Side-chain changes in a nanobody against an ArnR1-like archaeal protein

The target was an ArnR1-like winged helix-turn-helix domain-containing protein from an unclassified archaeon, and the sequence used may be just one domain of it. The site was a mostly helical surface rich in leucine, isoleucine and methionine, together with a loop bearing an aspartate and the C-terminal end of the chain.

Target sequence: MDSSLEQVLGDDEINNLIITVLSDMNAMIIFNQISNSSINSEKVYFYISDAVTKKDYEAGLNKLVKLGMIRLEQDEISLTYKAIQVGNYIRNNL

Starting nanobody (VHH): QVQLVESGGGLVQPGRSLRLSCAASGYDVSSSTTAWYRQAPGKQRELVASIFSSGTTIYADSVKGRFTISRDNGKNTVYLQMNSLKPEDTAVYYCNVGFTKYWGQGTQVTVSS

Predicted complex (target, then binder):
């Protein structure tokens, strides 16, 4: 279990994550498609494939994994607790 | 259908100002997030500034204190006021609504001494 992804984030950490994700066009587009907690990776790619190459999609997906925003297991994308906190912050404050 | 038209770019000397406009049709800027991105040759498109539906704004570190994003709901238009321009700000500037995959055509900003 990755316990580092269960921490409650402060507002500054959340704002930095928002800026970091939004600063990467591929990560931003991907994250916008996964507002739910789980979605198949091929379905996400299908929805955006006219705007991004497969290579750019994989790079953006990897960025989100490295940031701790998503997990990718058996082609299923799920949001981490970190990402849920970011999503809640956006809905409640922005 | 949503259409976005960026305008206001040009060639300016360092230290000068420009104001970019993003005119939207088929979409209400007062209830949507609008962001400005920029892309220099050979680089990825990067976030410059965003204005959320609440009116809250965020800025990239490289432009904080120099650029201001704003909107005029009556004109359904979002602006980027760019002061103290630097050569590093040279890029095509794009607006984006709702963080979607859809973009306008962009407006060129060139800052050169």
């Amino acid at each position: 279990m990755d316990s580092s992804l269960e921490q409650v984030l402060g507002d500054d950490e959340i704002n930095n994550l928002i800026i970091t994700v939004l600063s990467d066009m591929n990560a931003m587009i991907i994250f916008n498609q996964i507002s739910n907690s789980s979605i198949n990776s091929e379905k996400v790619y299908f929805y955006i494939s006219d705007a991004v190459t497969k290579k750019d999609y994989e790079a953006g997906l990897n960025k989100l994994v490295k940031l701790g925003m998503i997990r990718l297991e058996q082609d299923e994308i799920s949001l981490t607790y970190k990402a849920i906190q970011v999503g809640n912050y956006i809905r409640n404050n922005l | 259908q949503v259409q976005l038209v960026e305008s206001g770019g040009g060639l300016v000397q360092p230290g000068r100002s420009l104001r970019l406009s993003c005119a939207a049709s088929g979409y209400d800027v007062s209830s949507s997030t609008t962001a400005w991105y920029r892309q220099a040759p050979g680089k990825q498109r990067e976030l410059v500034a965003s204005i959320f539906s609440s009116g809250t704004t965020i800025y990239a570190d490289s432009v904080k204190g120099r650029f201001t994003i704003s909107r005029d709901n009556g004109k359904n238009t979002v602006y980027l006021q760019m002061n103290s321009l630097k050569p590093e700000d040279t890029a095509v500037y794009y607006c984006n609504v709702g963080f979607t995959k859809y973009w306008g055509q962009g407006t060129q900003v060139t800052v050169s001494s």

All structures and outcomes here are predictions from a structural model, plausible but untested by experiment. Residues are numbered sequentially along each chain, without an antibody numbering scheme.

At the start, the binder's framework residues Tyr37, Arg45, Leu47 and Trp103, along with Phe99 in CDR3, covered the target's Leu22, Ser23, Met25 and Met28. CDR2 gathered around the target's last residue, Leu94, while binder Lys101 formed a salt bridge with target Asp50. Each candidate carried one substitution in the binder and was compared with the baseline, meaning the best design up to that point.

The first candidate was Ser54Asp in CDR2, where the serine rested against target Leu94. The modelled interface deteriorated sharply, and the binder could no longer be placed reliably. One possible reason is that a negative charge sits badly beside a hydrophobic leucine that also carries the chain's terminal carboxylate.

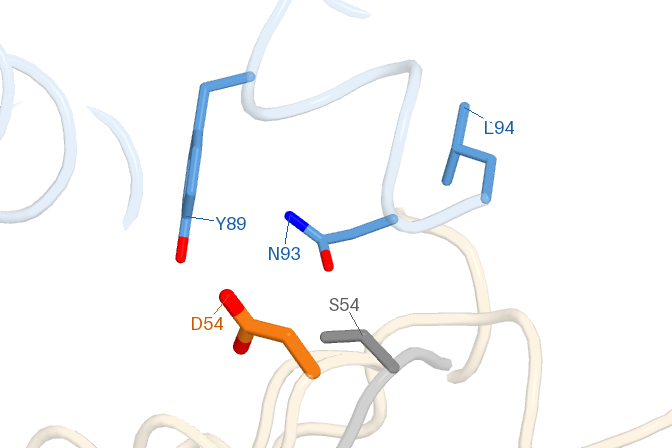
Ser54Asp, with the old side chain in gray, the new one in orange, and target Tyr89, Asn93 and Leu94 in blue. Dashes in these pictures mark polar contacts in a single prediction; only those that persist from model to model count as bonds in the text.

Phe99Leu changed the CDR3 ring that lay against target Leu22 and Met28. This candidate was predicted to bind more weakly, and its position on the target was uncertain. Leucine is still hydrophobic, but it may be too short to span that patch.

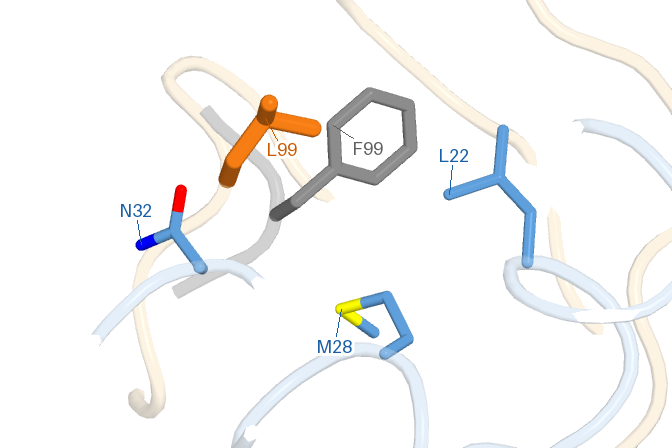
Phe99Leu laid onto the earlier design's pose, with target Leu22, Met28 and Asn32.

Thr56Val altered another CDR2 residue touching target Leu94. Predicted binding was essentially unchanged, so threonine stayed. Valine has nearly the same shape and kept the contact, which suggests that the threonine hydroxyl contributed little.

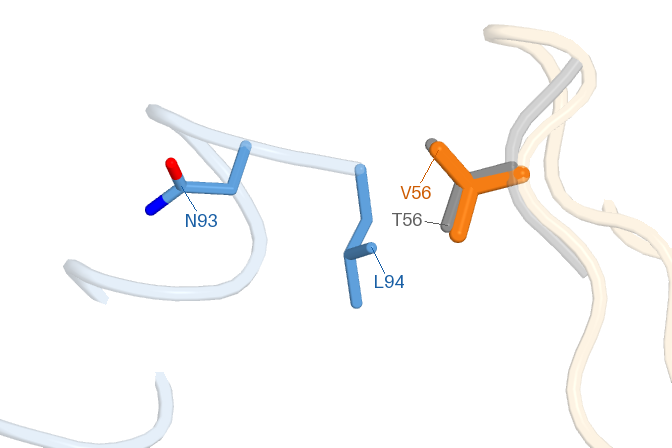
Thr56Val beside target Asn93 and Leu94.

Phe52Ile replaced the CDR2 aromatic that also leaned on target Leu94. The result was expected to be a weaker binder. No dependable arrangement of the complex emerged, perhaps because a compact, branched side chain offered the leucine less surface than a flat ring did.

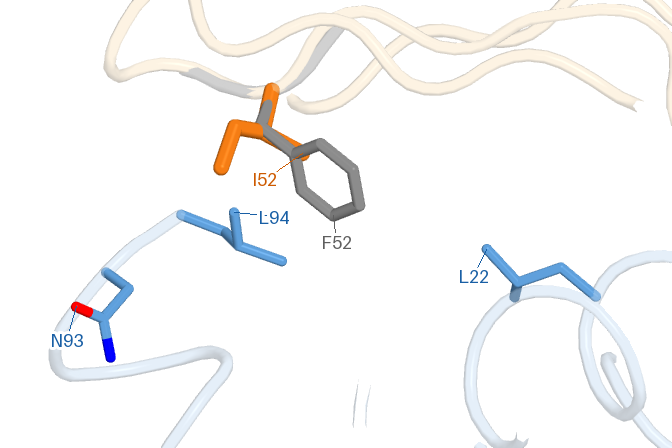
Phe52Ile superimposed on the earlier design's pose, with target Leu22, Asn93 and Leu94.

Thr56Leu returned to the threonine next to target Leu94. The modelled interface deteriorated, leaving no trustworthy contacts to inspect. Since valine had been tolerated, the likelier problem was leucine's extra length and different branching rather than the loss of the hydroxyl.

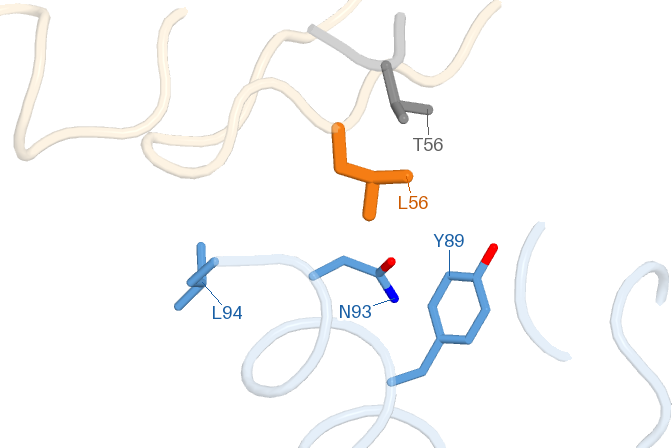
Thr56Leu near target Tyr89, Asn93 and Leu94.

Ile58Leu changed a CDR2 residue that only grazed target Ile18, Ile19 and Leu22. It made no appreciable difference to predicted binding and was not kept. The leucine did settle against Ile19, but a closer contact at this edge of the site apparently added little.

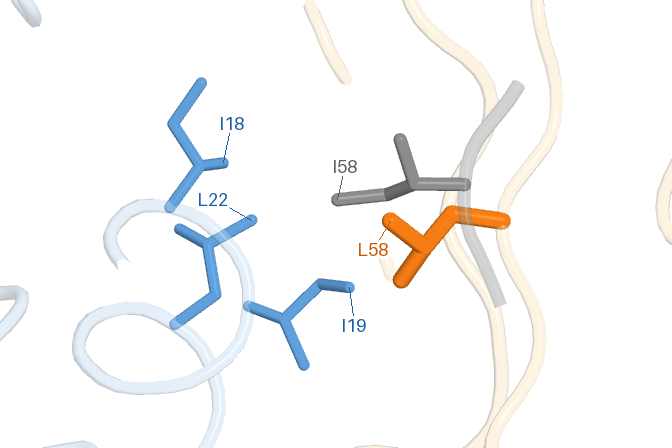
Ile58Leu with target Ile18, Ile19 and Leu22.

Ser53Arg lengthened a CDR2 residue that had only brushed target Leu94. This candidate was predicted to bind more tightly and became the baseline. The arginine lay against Leu94 and hydrogen-bonded to the backbone of target Arg91. The C-terminal end of a helix exposes backbone carbonyls, so a long, positively charged donor plausibly suited this spot.

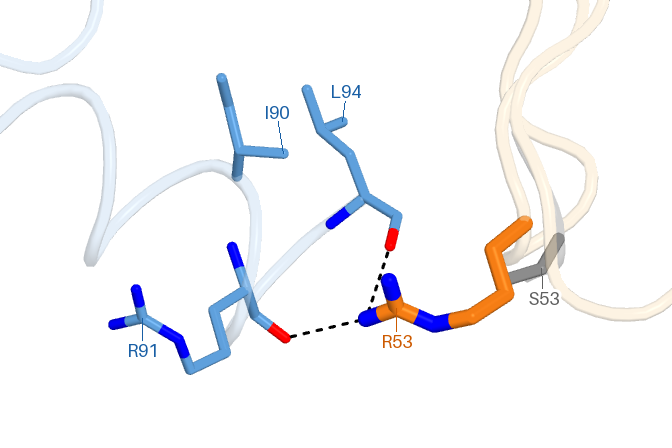
Ser53Arg with target Ile90, Arg91 and Leu94.

On that baseline, Phe99Val shortened the side chain covering target Leu22 and Met28. Predicted binding was much weaker, with no well-defined placement for the binder. Valine is shorter than leucine and branches right next to the backbone, so it probably left even more of the hydrophobic patch uncovered.

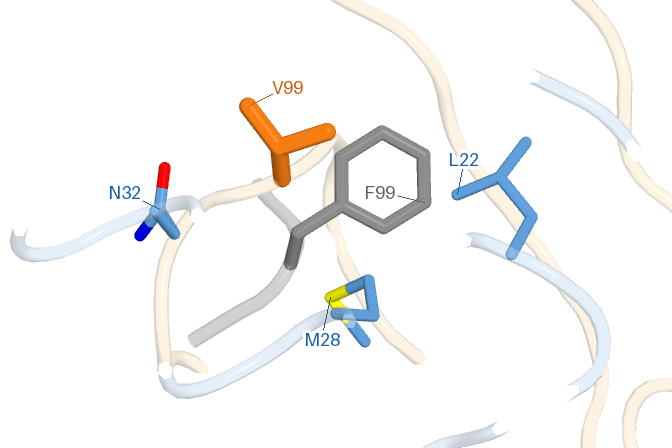
Phe99Val near target Leu22, Met28 and Asn32.

Arg53Tyr exchanged the arginine that reached target Leu94 and the Arg91 backbone for an aromatic residue. The modelled interface deteriorated. Tyrosine made no consistent contact with the target, and binder Arg45 also lost its contact with target Met25. A rigid, neutral ring seems to have been unable to follow the arginine's path to the helix end.

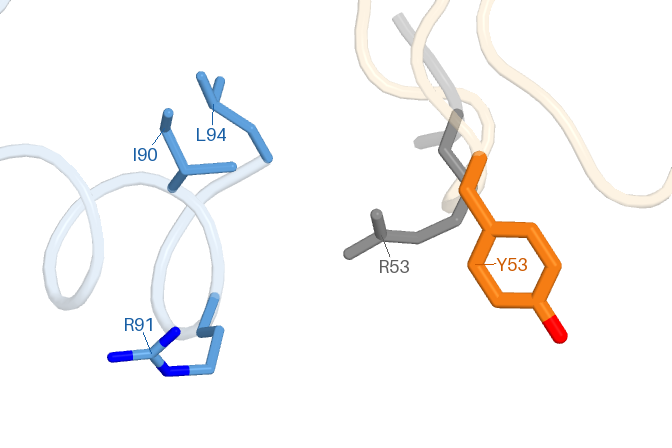
Arg53Tyr beside target Ile90, Arg91 and Leu94.

Phe99Met put a flexible chain in place of the ring on target Leu22 and Met28. The candidate was expected to bind about as well as the baseline, which kept its phenylalanine. Methionine held both contacts and reached target Asn32, while binder Phe52 picked up target Ile18. This suggests that hydrophobic reach mattered more here than aromaticity.

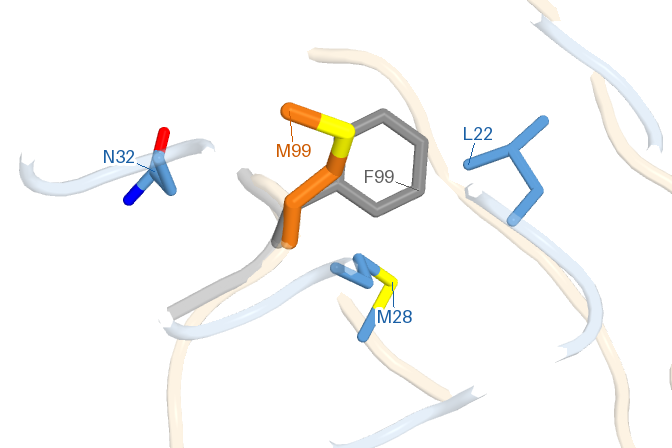
Phe99Met with target Leu22, Met28 and Asn32.

Arg53Trp again replaced the arginine lying along target Leu94 and bonded to the Arg91 backbone. This was expected to be a far weaker binder, and its docking was unresolved. As with tyrosine, the charge and flexibility were gone, and the larger ring may have been harder still to accommodate.

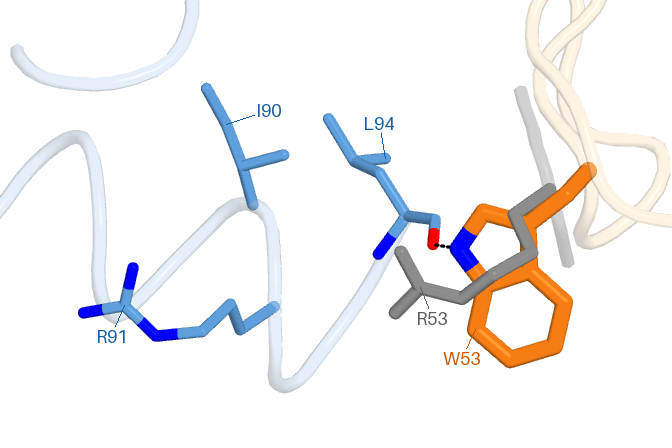
Arg53Trp near target Ile90, Arg91 and Leu94.

Phe99Ile was another change to the ring over target Leu22 and Met28. The modelled interface deteriorated severely and gave no reliable geometry. Isoleucine is the same size as leucine yet fared like valine, so branching at the beta carbon probably added to the cost of a short reach.

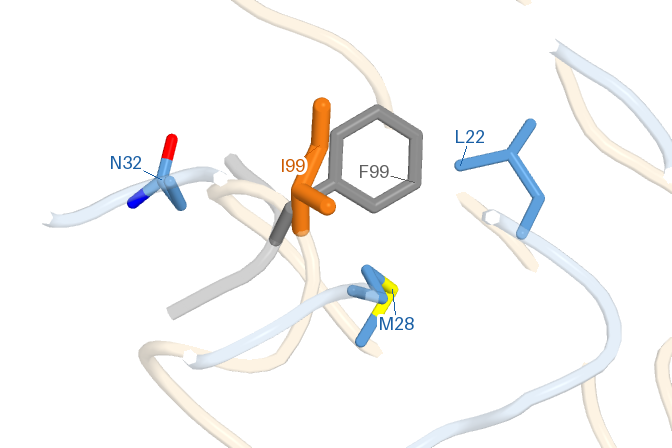
Phe99Ile overlaid on the earlier design's pose, with target Leu22, Met28 and Asn32.

Thr33Arg changed a CDR1 residue that had no lasting contact with the target. The modelled interface improved, and Arg33 joined Arg53 in the baseline. The new side chain reached target Leu22, binder Phe52 now touched Leu22 as well, and binder Phe99 gained target Ile90. Arginine's long aliphatic stem may have filled a gap and helped its neighbours settle, while its charged tip could remain solvated.

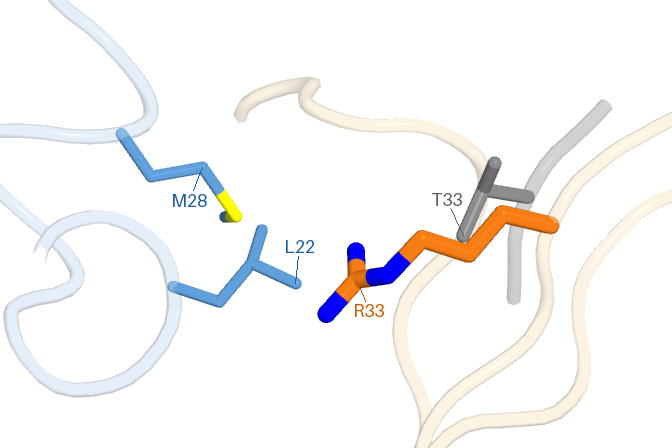
Thr33Arg with target Leu22 and Met28.

Phe52Gly removed the side chain that now bridged target Leu22 and Leu94. The candidate was predicted to bind far more weakly and found no settled position. Glycine presumably left a hole between the leucines and loosened CDR2, in keeping with the milder loss seen when isoleucine retained some bulk.

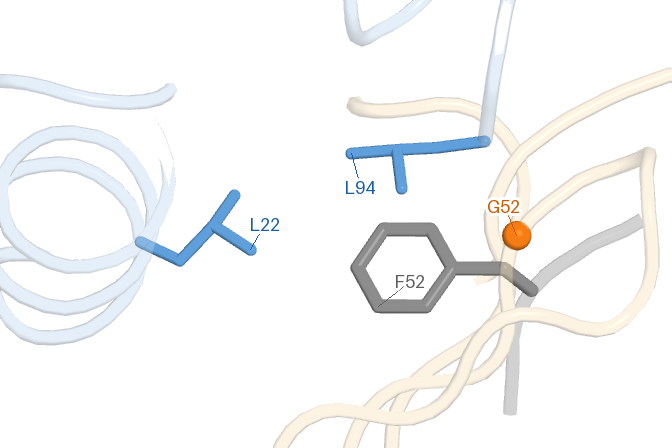
Phe52Gly with target Leu22 and Leu94.

Asn96Trp enlarged a CDR3 residue that had only a glancing contact with target Met28. A large deterioration of the modelled interface followed. Tryptophan did press against Met28, but binder Phe99 lost target Leu22, Met28 and Ile90. The new ring appears to have gained its contact by displacing a more valuable neighbour.

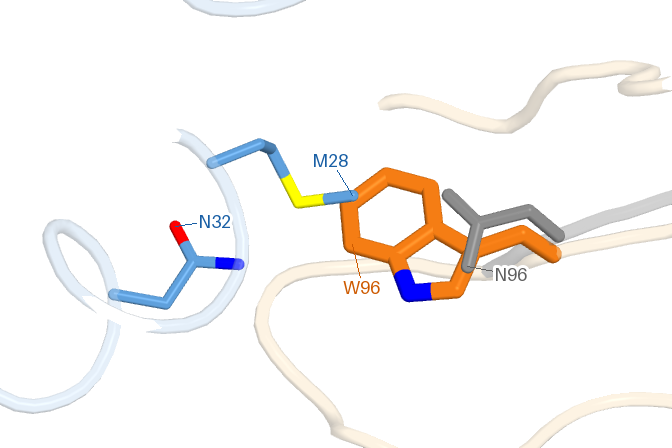
Asn96Trp near target Met28 and Asn32.

Arg53Lys changed the arginine that bonded to the target's Arg91 backbone, lay against Leu94 and by now also shared a main-chain hydrogen bond with that leucine. Predicted binding stayed about level, and arginine was retained. Lysine kept the Leu94 interactions without the bond to Arg91. That bond therefore looked dispensable, and length, flexibility and positive charge better explain why both residues outperformed the aromatics.

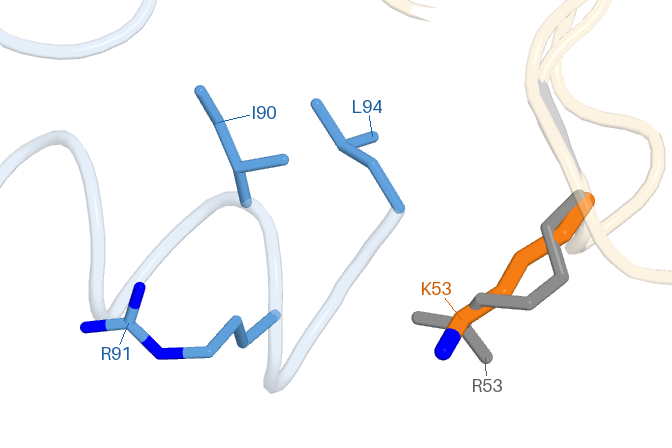
Arg53Lys beside target Ile90, Arg91 and Leu94.

Thr100Ser trimmed a methyl group from a CDR3 residue at the fringe of target Met28, Ile29 and Asn32. The candidate was expected to be a stronger binder and became the baseline. Serine touched those residues just as lightly. Elsewhere, binder Tyr37 regained a contact with target Met28 that had lapsed since the start, and binder Arg53 lost its main-chain bond to target Leu94. These contacts do not clearly explain the gain.

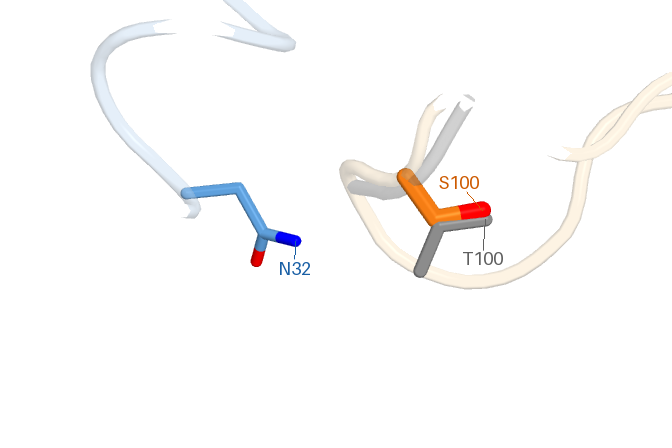
Thr100Ser next to target Asn32.

Phe52Trp enlarged the CDR2 ring, whose steady partner in this baseline was target Leu94. It was predicted to bind more weakly. Tryptophan touched target Ile18 and Leu22 as well as Leu94, but binder Tyr37 came away from target Met28. Taken with isoleucine and glycine, this suggests a space that fitted phenylalanine, with extra bulk disturbing the packing nearby.

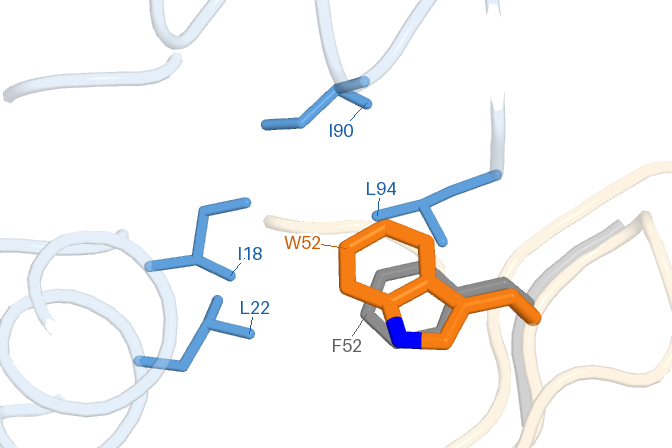
Phe52Trp among target Ile18, Leu22, Ile90 and Leu94.

Arg33Phe put a ring in place of the CDR1 arginine resting on target Leu22. The modelled interface deteriorated markedly, so arginine stayed. Phenylalanine still touched Leu22, and new hydrogen bonds linked the binder's Phe99 backbone to target Asn32 and binder Tyr102 to target Asp50. However, Phe99 lost target Ile90, the contact that had arrived with Arg33. The stiffer side chain may have shifted the binder into a poorer fit despite the added bonds.

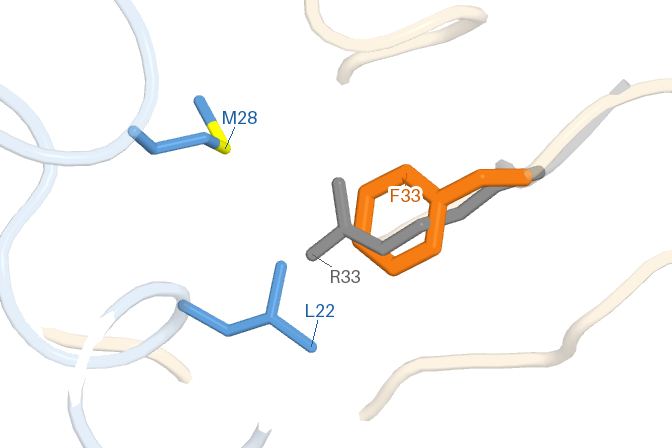
Arg33Phe near target Leu22 and Met28.

The best design overall carried Thr33Arg, Ser53Arg and Thr100Ser. It was expected to be a much stronger binder than the starting nanobody, although confidence in its predicted interface was only moderate.

Final sequence: QVQLVESGGGLVQPGRSLRLSCAASGYDVSSSRTAWYRQAPGKQRELVASIFRSGTTIYADSVKGRFTISRDNGKNTVYLQMNSLKPEDTAVYYCNVGFSKYWGQGTQVTVSS

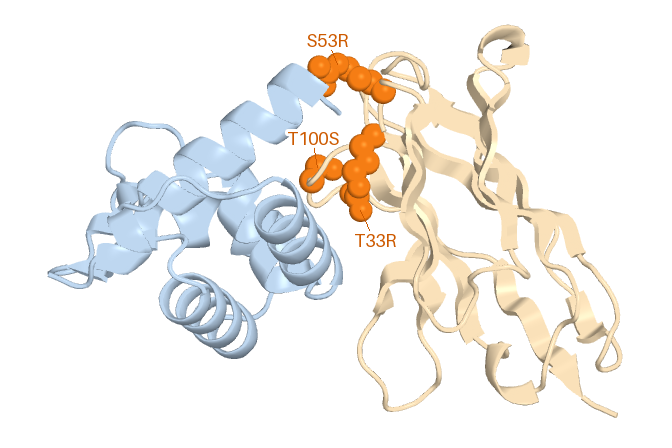
The whole final complex, with the target in pale blue, the binder in pale orange and the side chains that differ from the start as orange spheres.

For this target, the predictions favored covering its hydrophobic Leu22, Met25 and Met28 with the binder's Tyr37, Arg45, Leu47, Phe99 and Trp103. At one edge, binder Lys101 paired with target Asp50 and bonded to the Tyr47 backbone. Of these binder positions only 99 was varied, and it called for a long hydrophobic side chain, either phenylalanine or methionine. Arginine was preferred at binder position 33, against target Leu22, and serine over threonine at 100.

Around the target's terminal Leu94, the predictions favored phenylalanine at binder position 52, a flexible cation such as arginine or lysine at 53, serine over aspartate at 54, and a small branched residue such as threonine or valine at 56. They argued against a negative charge at 54, aromatics at 33 or 53, shorter branched residues at 99, shrinking or enlarging the ring at 52, and added bulk at 56 or 96. Extra contacts were a poor trade in the model when they came at the expense of the packing already made by binder Phe99 or Tyr37.